# Redesigning a nanobody against a DUF1858 protein

The target is a DUF1858 domain-containing protein from a Candidatus Woesearchaeota archaeon.

Target sequence: MAEKITKDMKIGEVVQKHPETALVMTSHGLHCVGCQIAAFESIEQGCKGHGMDDKQIDEMIKEMNKAVEEEDKNKE

Starting nanobody, numbered sequentially along the chain: QVQLVESGGGLAQAGGSLRLSCAASGRTDSIAVDAWFRQPPGKEREFVAAGIVSRDRTYYADSVKGRFTISRDNAKNTVYLQMNSLKPEDTAVYYCAAARRLDVMGDHDYDYWGQGTQVTVSS

Predicted complex (target, then binder):
Amino acid sequence: MAEKITKDMKIGEVVQKHPETALVMTSHGLHCVGCQIAAFESIEQGCKGHGMDDKQIDEMIKEMNKAVEEEDKNKE
Amino acid sequence: QVQLVESGGGLAQAGGSLRLSCAASGRTDSIAVDAWFRQPPGKEREFVAAGIVSRDRTYYADSVKGRFTISRDNAKNTVYLQMNSLKPEDTAVYYCAAARRLDVMGDHDYDYWGQGTQVTVSS
């Protein structure tokens, strides 16, 4: 099955479509005050700008997709 | 319309515990997210923990995961932060915050804030 969220997707679009992912990203350190650029950046770009390596980014993406899957089950 | 008041801060020894309380008053029925932030001395305010009211889900900063627990008592409109295994780097002013929407990314996305409570952890 294809993942709904990948690290090349834009942060703003992901949060708009899947608001439940915002706190996942925040918990991993992606919580910039006044980061207008973060909304147009890819998840990978925002994470690397905050010092995350590839393994940390992959773990966050996994948790984000889990949150989306769990939210989809609650909507049905 | 919502007022948040923190309590429970103070002085602790490394390895010790404290429990912070955040009492909410006013029109609290629209709150979607409860959160704790902290501002260490000379540093920017940073995320600590959050809970989603409708889904019983909690999230923690890596630096506190496994040591801190956020919880809520709906009858009292009070949010707690249980802080165990305290370290000197946990020294900060702790703030509770609340948002009416789930898509919160930074402190500007939170609608309501407490005044802060000082936590000091000595080595």
């Amino acid at each position: 099955m294809a993942e709904k969220i990948t690290k090349d997707m834009k942060i703003g679009e992901v949060v708009q479509k899947h608001p439940e992912t915002a706190l996942v990203m925040t918990s991993h350190g992606l919580h910039c005050v006044g980061c207008q650029i973060a909304a147009f950046e890819s998840i990978e770009q925002g994470c690397k700008g905050h010092g995350m390596d590839d393994k940390q980014i992959d773990e966050m993406i996994k948790e984000m997709n889990k949150a989306v899957e769990e939210e989809d089950k609650n909507k049905e | 319309q919502v007022q948040l008041v923190e309590s429970g801060g103070g002085l602790a020894q490394a390895g010790g515990s404290l429990r912070l309380s955040c009492a909410a008053s006013g029109r609290t029925d629209s709150i979607a997210v409860d959160a704790w932030f902290r501002q260490p001395p000379g540093k920017e305010r940073e995320f600590v923990a959050a809970g989603i009211v409708s889904r019983d889900r909690t999230y923690y900063a890596d630096s506190v995961k496994g040591r801190f627990t956020i919880s809520r008592d709906n009858a009292k409109n009070t949010v707690y932060l249980q802080m165990n295994s305290l370290k000197p780097e946990d020294t900060a002013v702790y703030y509770c915050a609340a948002a009416r929407r789930l898509d919160v990314m930074g402190d500007h996305d939170y609608d309501y804030w407490g005044q802060g409570t000082q936590v000091t952890v000595s080595s």

All structures and binding effects described here are computed predictions, with no experimental measurement behind them.

## Trial 1

The nanobody first receives I52F + L102I. In CDR2, I52 rests against target L23; in CDR3, L102 lies on target P19 and E20.

Predicted affinity is higher, and this becomes the best design so far. F52 keeps L23 and also reaches E20, while I102 retains the leucine's partners. Elsewhere, binder Y59 gains target E63, binder R57 packs against target E70, and binder R55 loses target N74. The broad phenylalanine ring plausibly covers more of the helical surface, although neither replacement is tested alone.

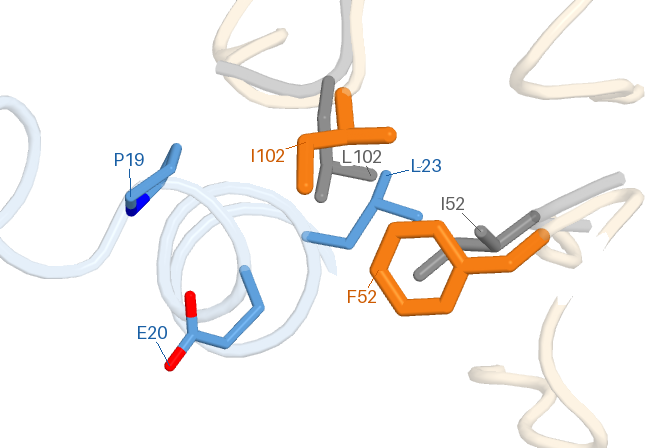
I52F + L102I beside target P19, E20 and L23, with old side chains gray, new ones orange and target residues blue. In every panel, a dashed line is a polar contact in that particular model; a bond that most other predictions lack is treated as absent in the text.

## Trial 2

Y59E + D107Y alters CDR2 and CDR3. Y59 contacts target L23, V24 and E63, whereas D107 only grazes target V33.

The variant ranks far lower and is dropped. With no reliable pose, its contacts cannot be read. Losing the ring that covers L23 and V24 may be costly, and glutamate could also repel E63.

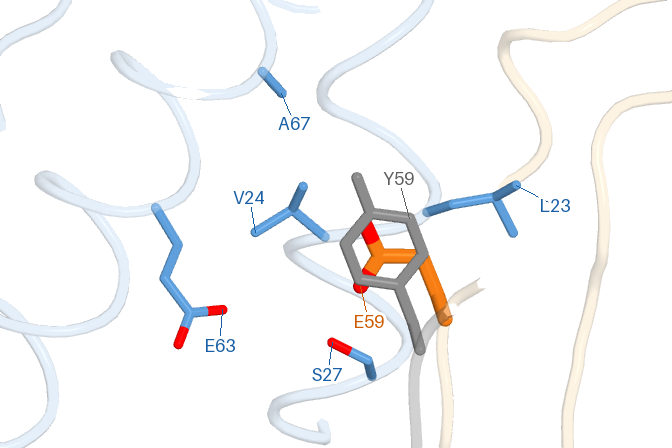
Y59E near target L23, V24 and E63.

## Trial 3

V104P + M105A changes neighboring CDR3 residues. V104 touches target L23, M105 nestles among target A22, M25 and L30, and both form backbone hydrogen bonds to target T26.

The calculation strongly disfavors the pair, and no dependable complex emerges. Proline lacks an amide hydrogen and restricts the backbone, while alanine is probably too short to fill methionine's hydrophobic niche.

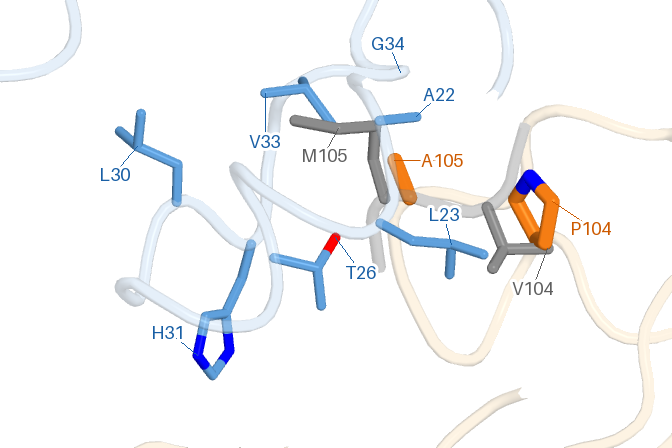
V104P + M105A among target A22, L23, T26 and L30.

## Trial 4

Next comes R57W + V104Y. In CDR2, R57 forms salt bridges with target E70 and E71; V104 sits against target L23 and T26.

Predicted affinity is much lower, and the binding geometry is uncertain. Tryptophan cannot supply the positive charge that complements the glutamates, and tyrosine may fit poorly in valine's place.

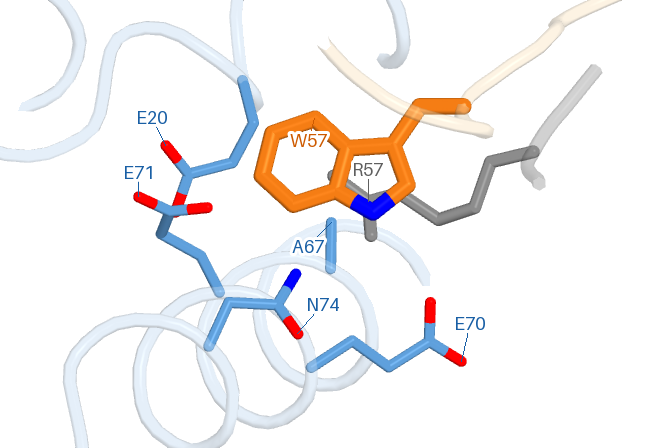
R57W beside target E70, E71 and N74.

## Trial 5

V33I + I102W enlarges two hydrophobic side chains. The binder's V33, in CDR1, touches target L23, and I102 contacts target P19 and E20.

This combination is predicted to strengthen binding and becomes the best design so far. I33 stays on L23, while W102 spans P19, E20 and now E71. Binder R55 regains target N74, and R57 shifts from E70 toward E71. The large indole may help by linking two helical stretches of the target, though I33 could share the credit.

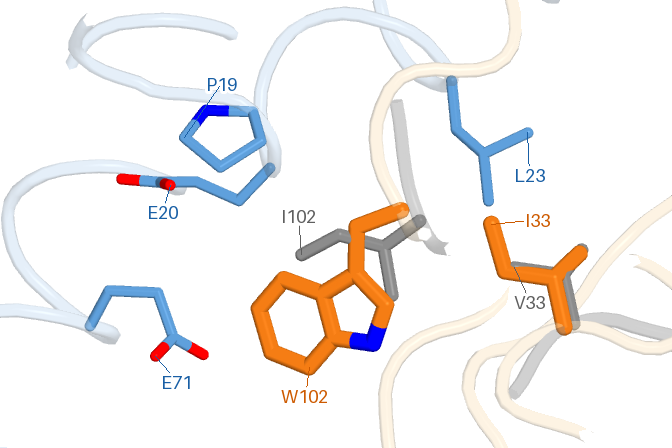
V33I + I102W with target P19, E20, L23 and E71.

## Trial 6

W102M + V104F acts within CDR3. W102 covers target P19, E20 and E71, while V104 now only brushes target A22, L23 and T26.

The design ranks far below the best so far, without a trustworthy pose. Methionine gives up the indole's broad face, but leucine and isoleucine both supported a modelled complex at 102, which casts suspicion on F104.

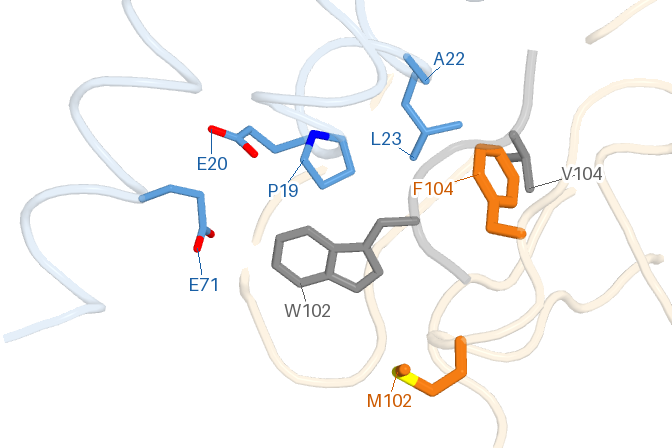
W102M + V104F laid onto the earlier design's pose, near target P19, E20, L23 and E71.

## Trial 7

In I33L + R55K, each residue gives way to a chemical relative. I33 contacts target L23; R55, in CDR2, forms a salt bridge with target E71 and touches N74.

The pair is predicted to weaken binding greatly, and no convincing placement is found. Lysine keeps the charge but lacks arginine's reach and flat hydrogen-bonding group. Leucine branches farther from the backbone than isoleucine, which may disturb packing.

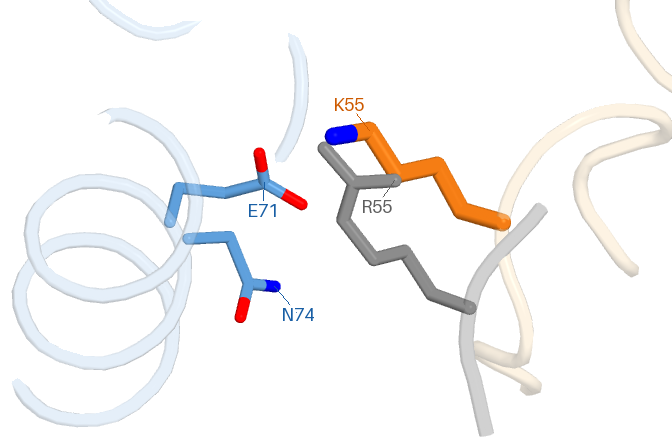
R55K next to target E71 and N74.

## Trial 8

D103W + M105F puts two aromatic rings into CDR3. D103 lies against target P19. M105 touches target A22, M25, L30 and V33, and its backbone bonds to T26.

Predicted affinity falls sharply, leaving the pose unresolved. A rigid ring may not follow the contours that flexible methionine fits, and tryptophan may disrupt the loop at 103.

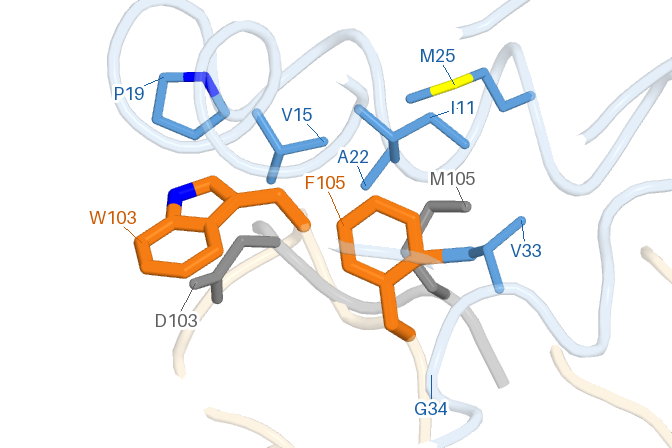
D103W + M105F near target P19, A22, M25 and V33.

## Trial 9

F52I + D103E restores the original isoleucine and lengthens an acidic side chain. F52 contacts target E20 and L23, and D103 contacts target P19.

The variant ranks lower and is not kept. E103 still touches P19, but I52 reaches only L23, and binder Y59 loses target E63. These losses mirror gains in trial 1, suggesting that the ring at 52 is useful, although E103 may also carry a cost.

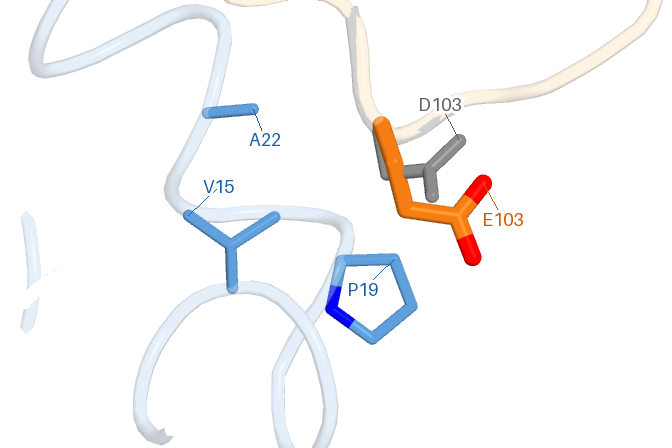
D103E beside target V15, P19 and A22.

## Trial 10

R55L + D103Y exchanges two charged residues for neutral ones. R55 engages target E71 and N74, while D103 rests on target P19.

The calculation heavily disfavors this design and gives it no reliable pose. Leucine cannot form the salt bridge to E71, a likely loss whatever tyrosine contributes.

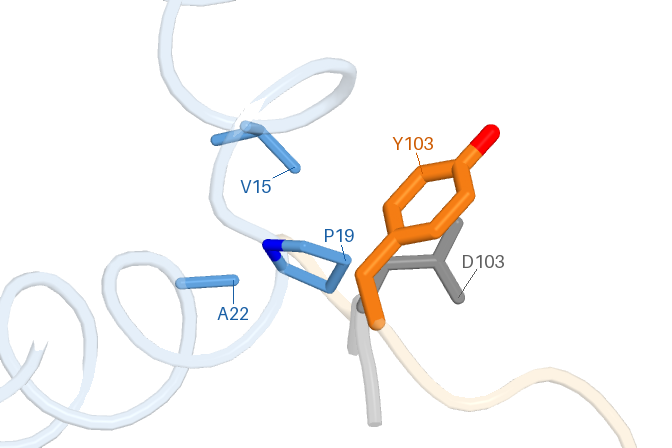
D103Y near target V15, P19 and A22.

## Trial 11

I33L + V104I keeps both positions aliphatic. I33 sits on target L23, and V104 lightly touches target A22, L23 and T26.

Predicted affinity is far lower, with no credible complex to inspect. The earlier contacts do not explain so large an effect. Leucine at 33, shared with trial 7, is one suspect, and the longer side chain at 104 is another.

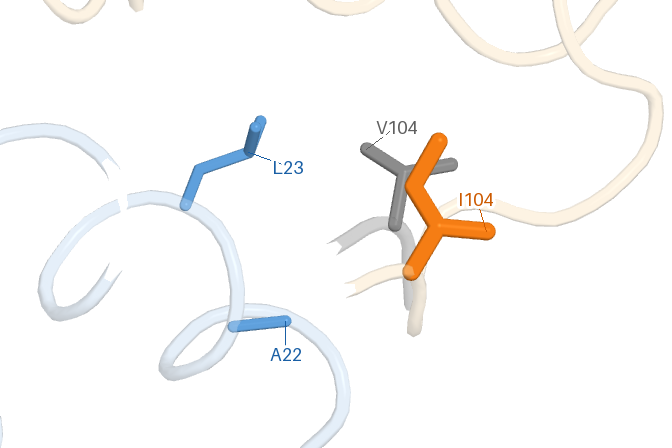
V104I alongside target A22 and L23.

## Trial 12

The replacements are Y59L + D103R. Y59 lies across target L23, V24 and E63, and D103 meets target P19.

This variant ranks much lower, and its placement is uncertain. Leucine remains hydrophobic but lacks tyrosine's flat ring and hydroxyl. Reversing the charge at 103 might also unsettle CDR3.

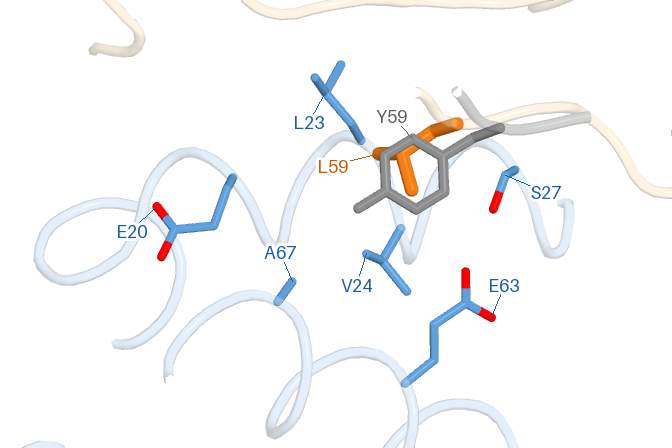
Y59L with target L23, V24 and E63.

## Trial 13

A50V + D103K adds bulk in CDR2 and reverses a charge in CDR3. A50 contacts target L23, and D103 contacts target P19.

Binding is predicted to be much weaker, and no dependable pose results. Valine may crowd L23, which binder I33, F52 and Y59 already surround. Lysine could equally be responsible.

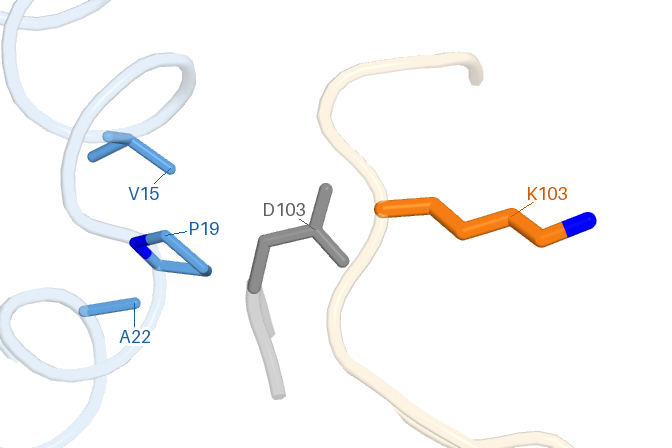
D103K laid onto the earlier design's pose, near target V15, P19 and A22.

## Trial 14

V104T + Y110P changes two CDR3 residues that make only faint contact: V104 with target A22, L23 and T26, and Y110 with target L23.

The pair is strongly disfavored by the calculation, and its binding mode is unclear. Direct contacts offer little explanation. Threonine's polarity or proline's constrained backbone may alter the loop that presents W102 and M105.

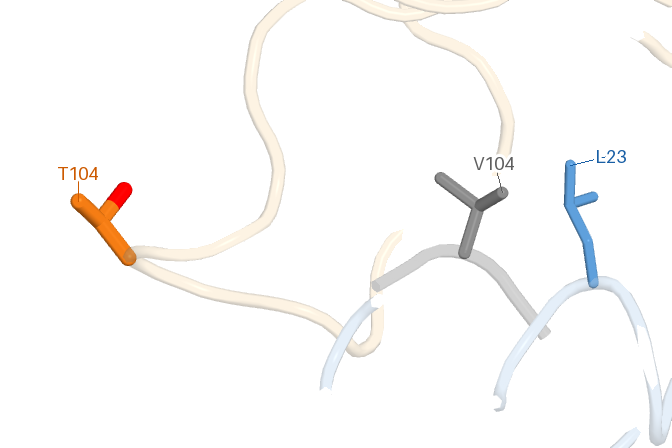
V104T laid onto the earlier design's pose, beside target L23.

## Trial 15

I33L + Y59F shifts a methyl branch and removes a hydroxyl. I33 touches target L23; Y59 touches target L23, V24 and E63.

Predicted affinity drops steeply, with no well-supported pose. The hydroxyl may matter near E63, but every variant carrying L33 so far ranks far lower, so the two effects cannot be separated.

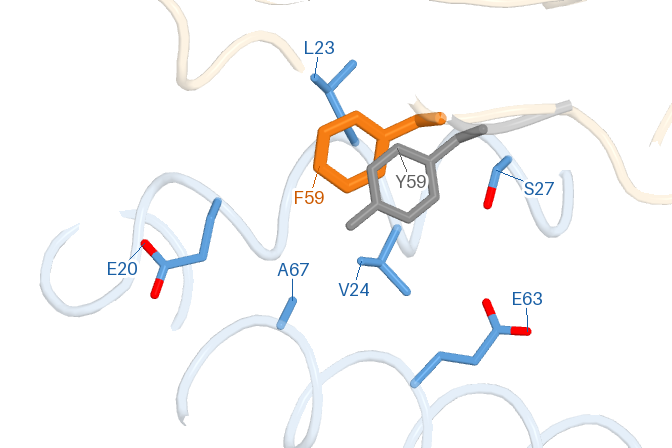
Y59F near target L23, V24 and E63.

## Trial 16

R55Y + R57L replaces two CDR2 arginines. Both form salt bridges with target E71, and R55 also touches target N74.

The design ranks far lower and cannot be placed reliably. Neither new residue is charged, so the likely cause is the loss of complementarity with this acidic patch.

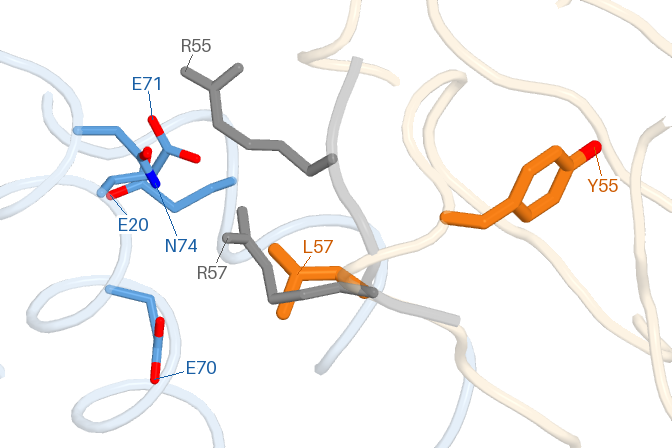
R55Y + R57L laid onto the earlier design's pose, near target E70, E71 and N74.

## Trial 17

D103N + V104P alters adjacent CDR3 positions. D103 lies on target P19, and V104 skims target A22, L23 and T26.

The combination is predicted to weaken binding markedly, and the complex is poorly defined. Asparagine keeps aspartate's size without its charge, while proline may distort the backbone just before M105.

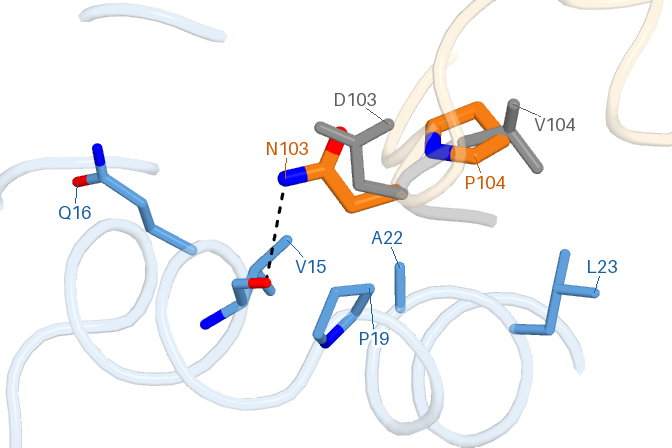
D103N + V104P with target P19, A22 and L23.

## What the predictions favor

The best design overall comes from trial 5 and carries V33I + I52F + L102W relative to the start. It ranks far higher than the starting nanobody, and its predicted interface is moderately confident.

Final sequence: QVQLVESGGGLAQAGGSLRLSCAASGRTDSIAIDAWFRQPPGKEREFVAAGFVSRDRTYYADSVKGRFTISRDNAKNTVYLQMNSLKPEDTAVYYCAAARRWDVMGDHDYDYWGQGTQVTVSS

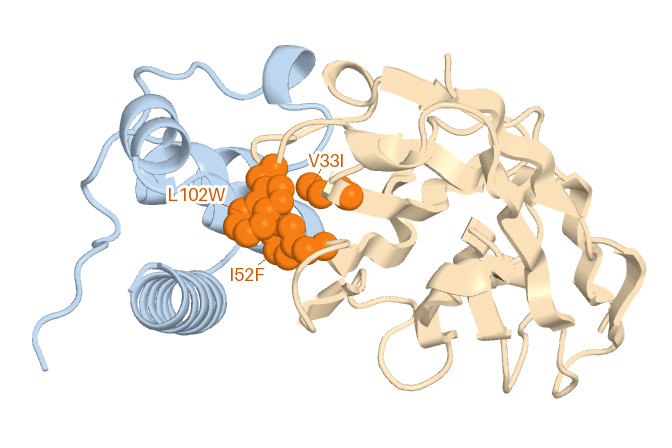
The final complex, with the target pale blue, the binder pale orange and side chains that differ from the start shown as orange spheres.

The predictions favor a hydrophobic enclosure around target L23, built from the binder's branched I33, small A50 and aromatic F52 and Y59. Framework F47 extends the contact to target T26 and S27. In CDR3, a broad tryptophan at 102 suits target P19, E20 and E71, while flexible M105 fits among target A22, M25, L30 and V33 and makes a backbone hydrogen bond to T26. Arginines at binder positions 55 and 57 complement target E71.

The calculations argue against removing those arginines, placing leucine at binder position 33, or replacing Y59 or M105. They also favor keeping D103 and V104: despite these residues' modest contacts, every variant that changes either ranks lower, perhaps because they shape CDR3. Since all replacements come in pairs, these preferences for individual positions remain inferences.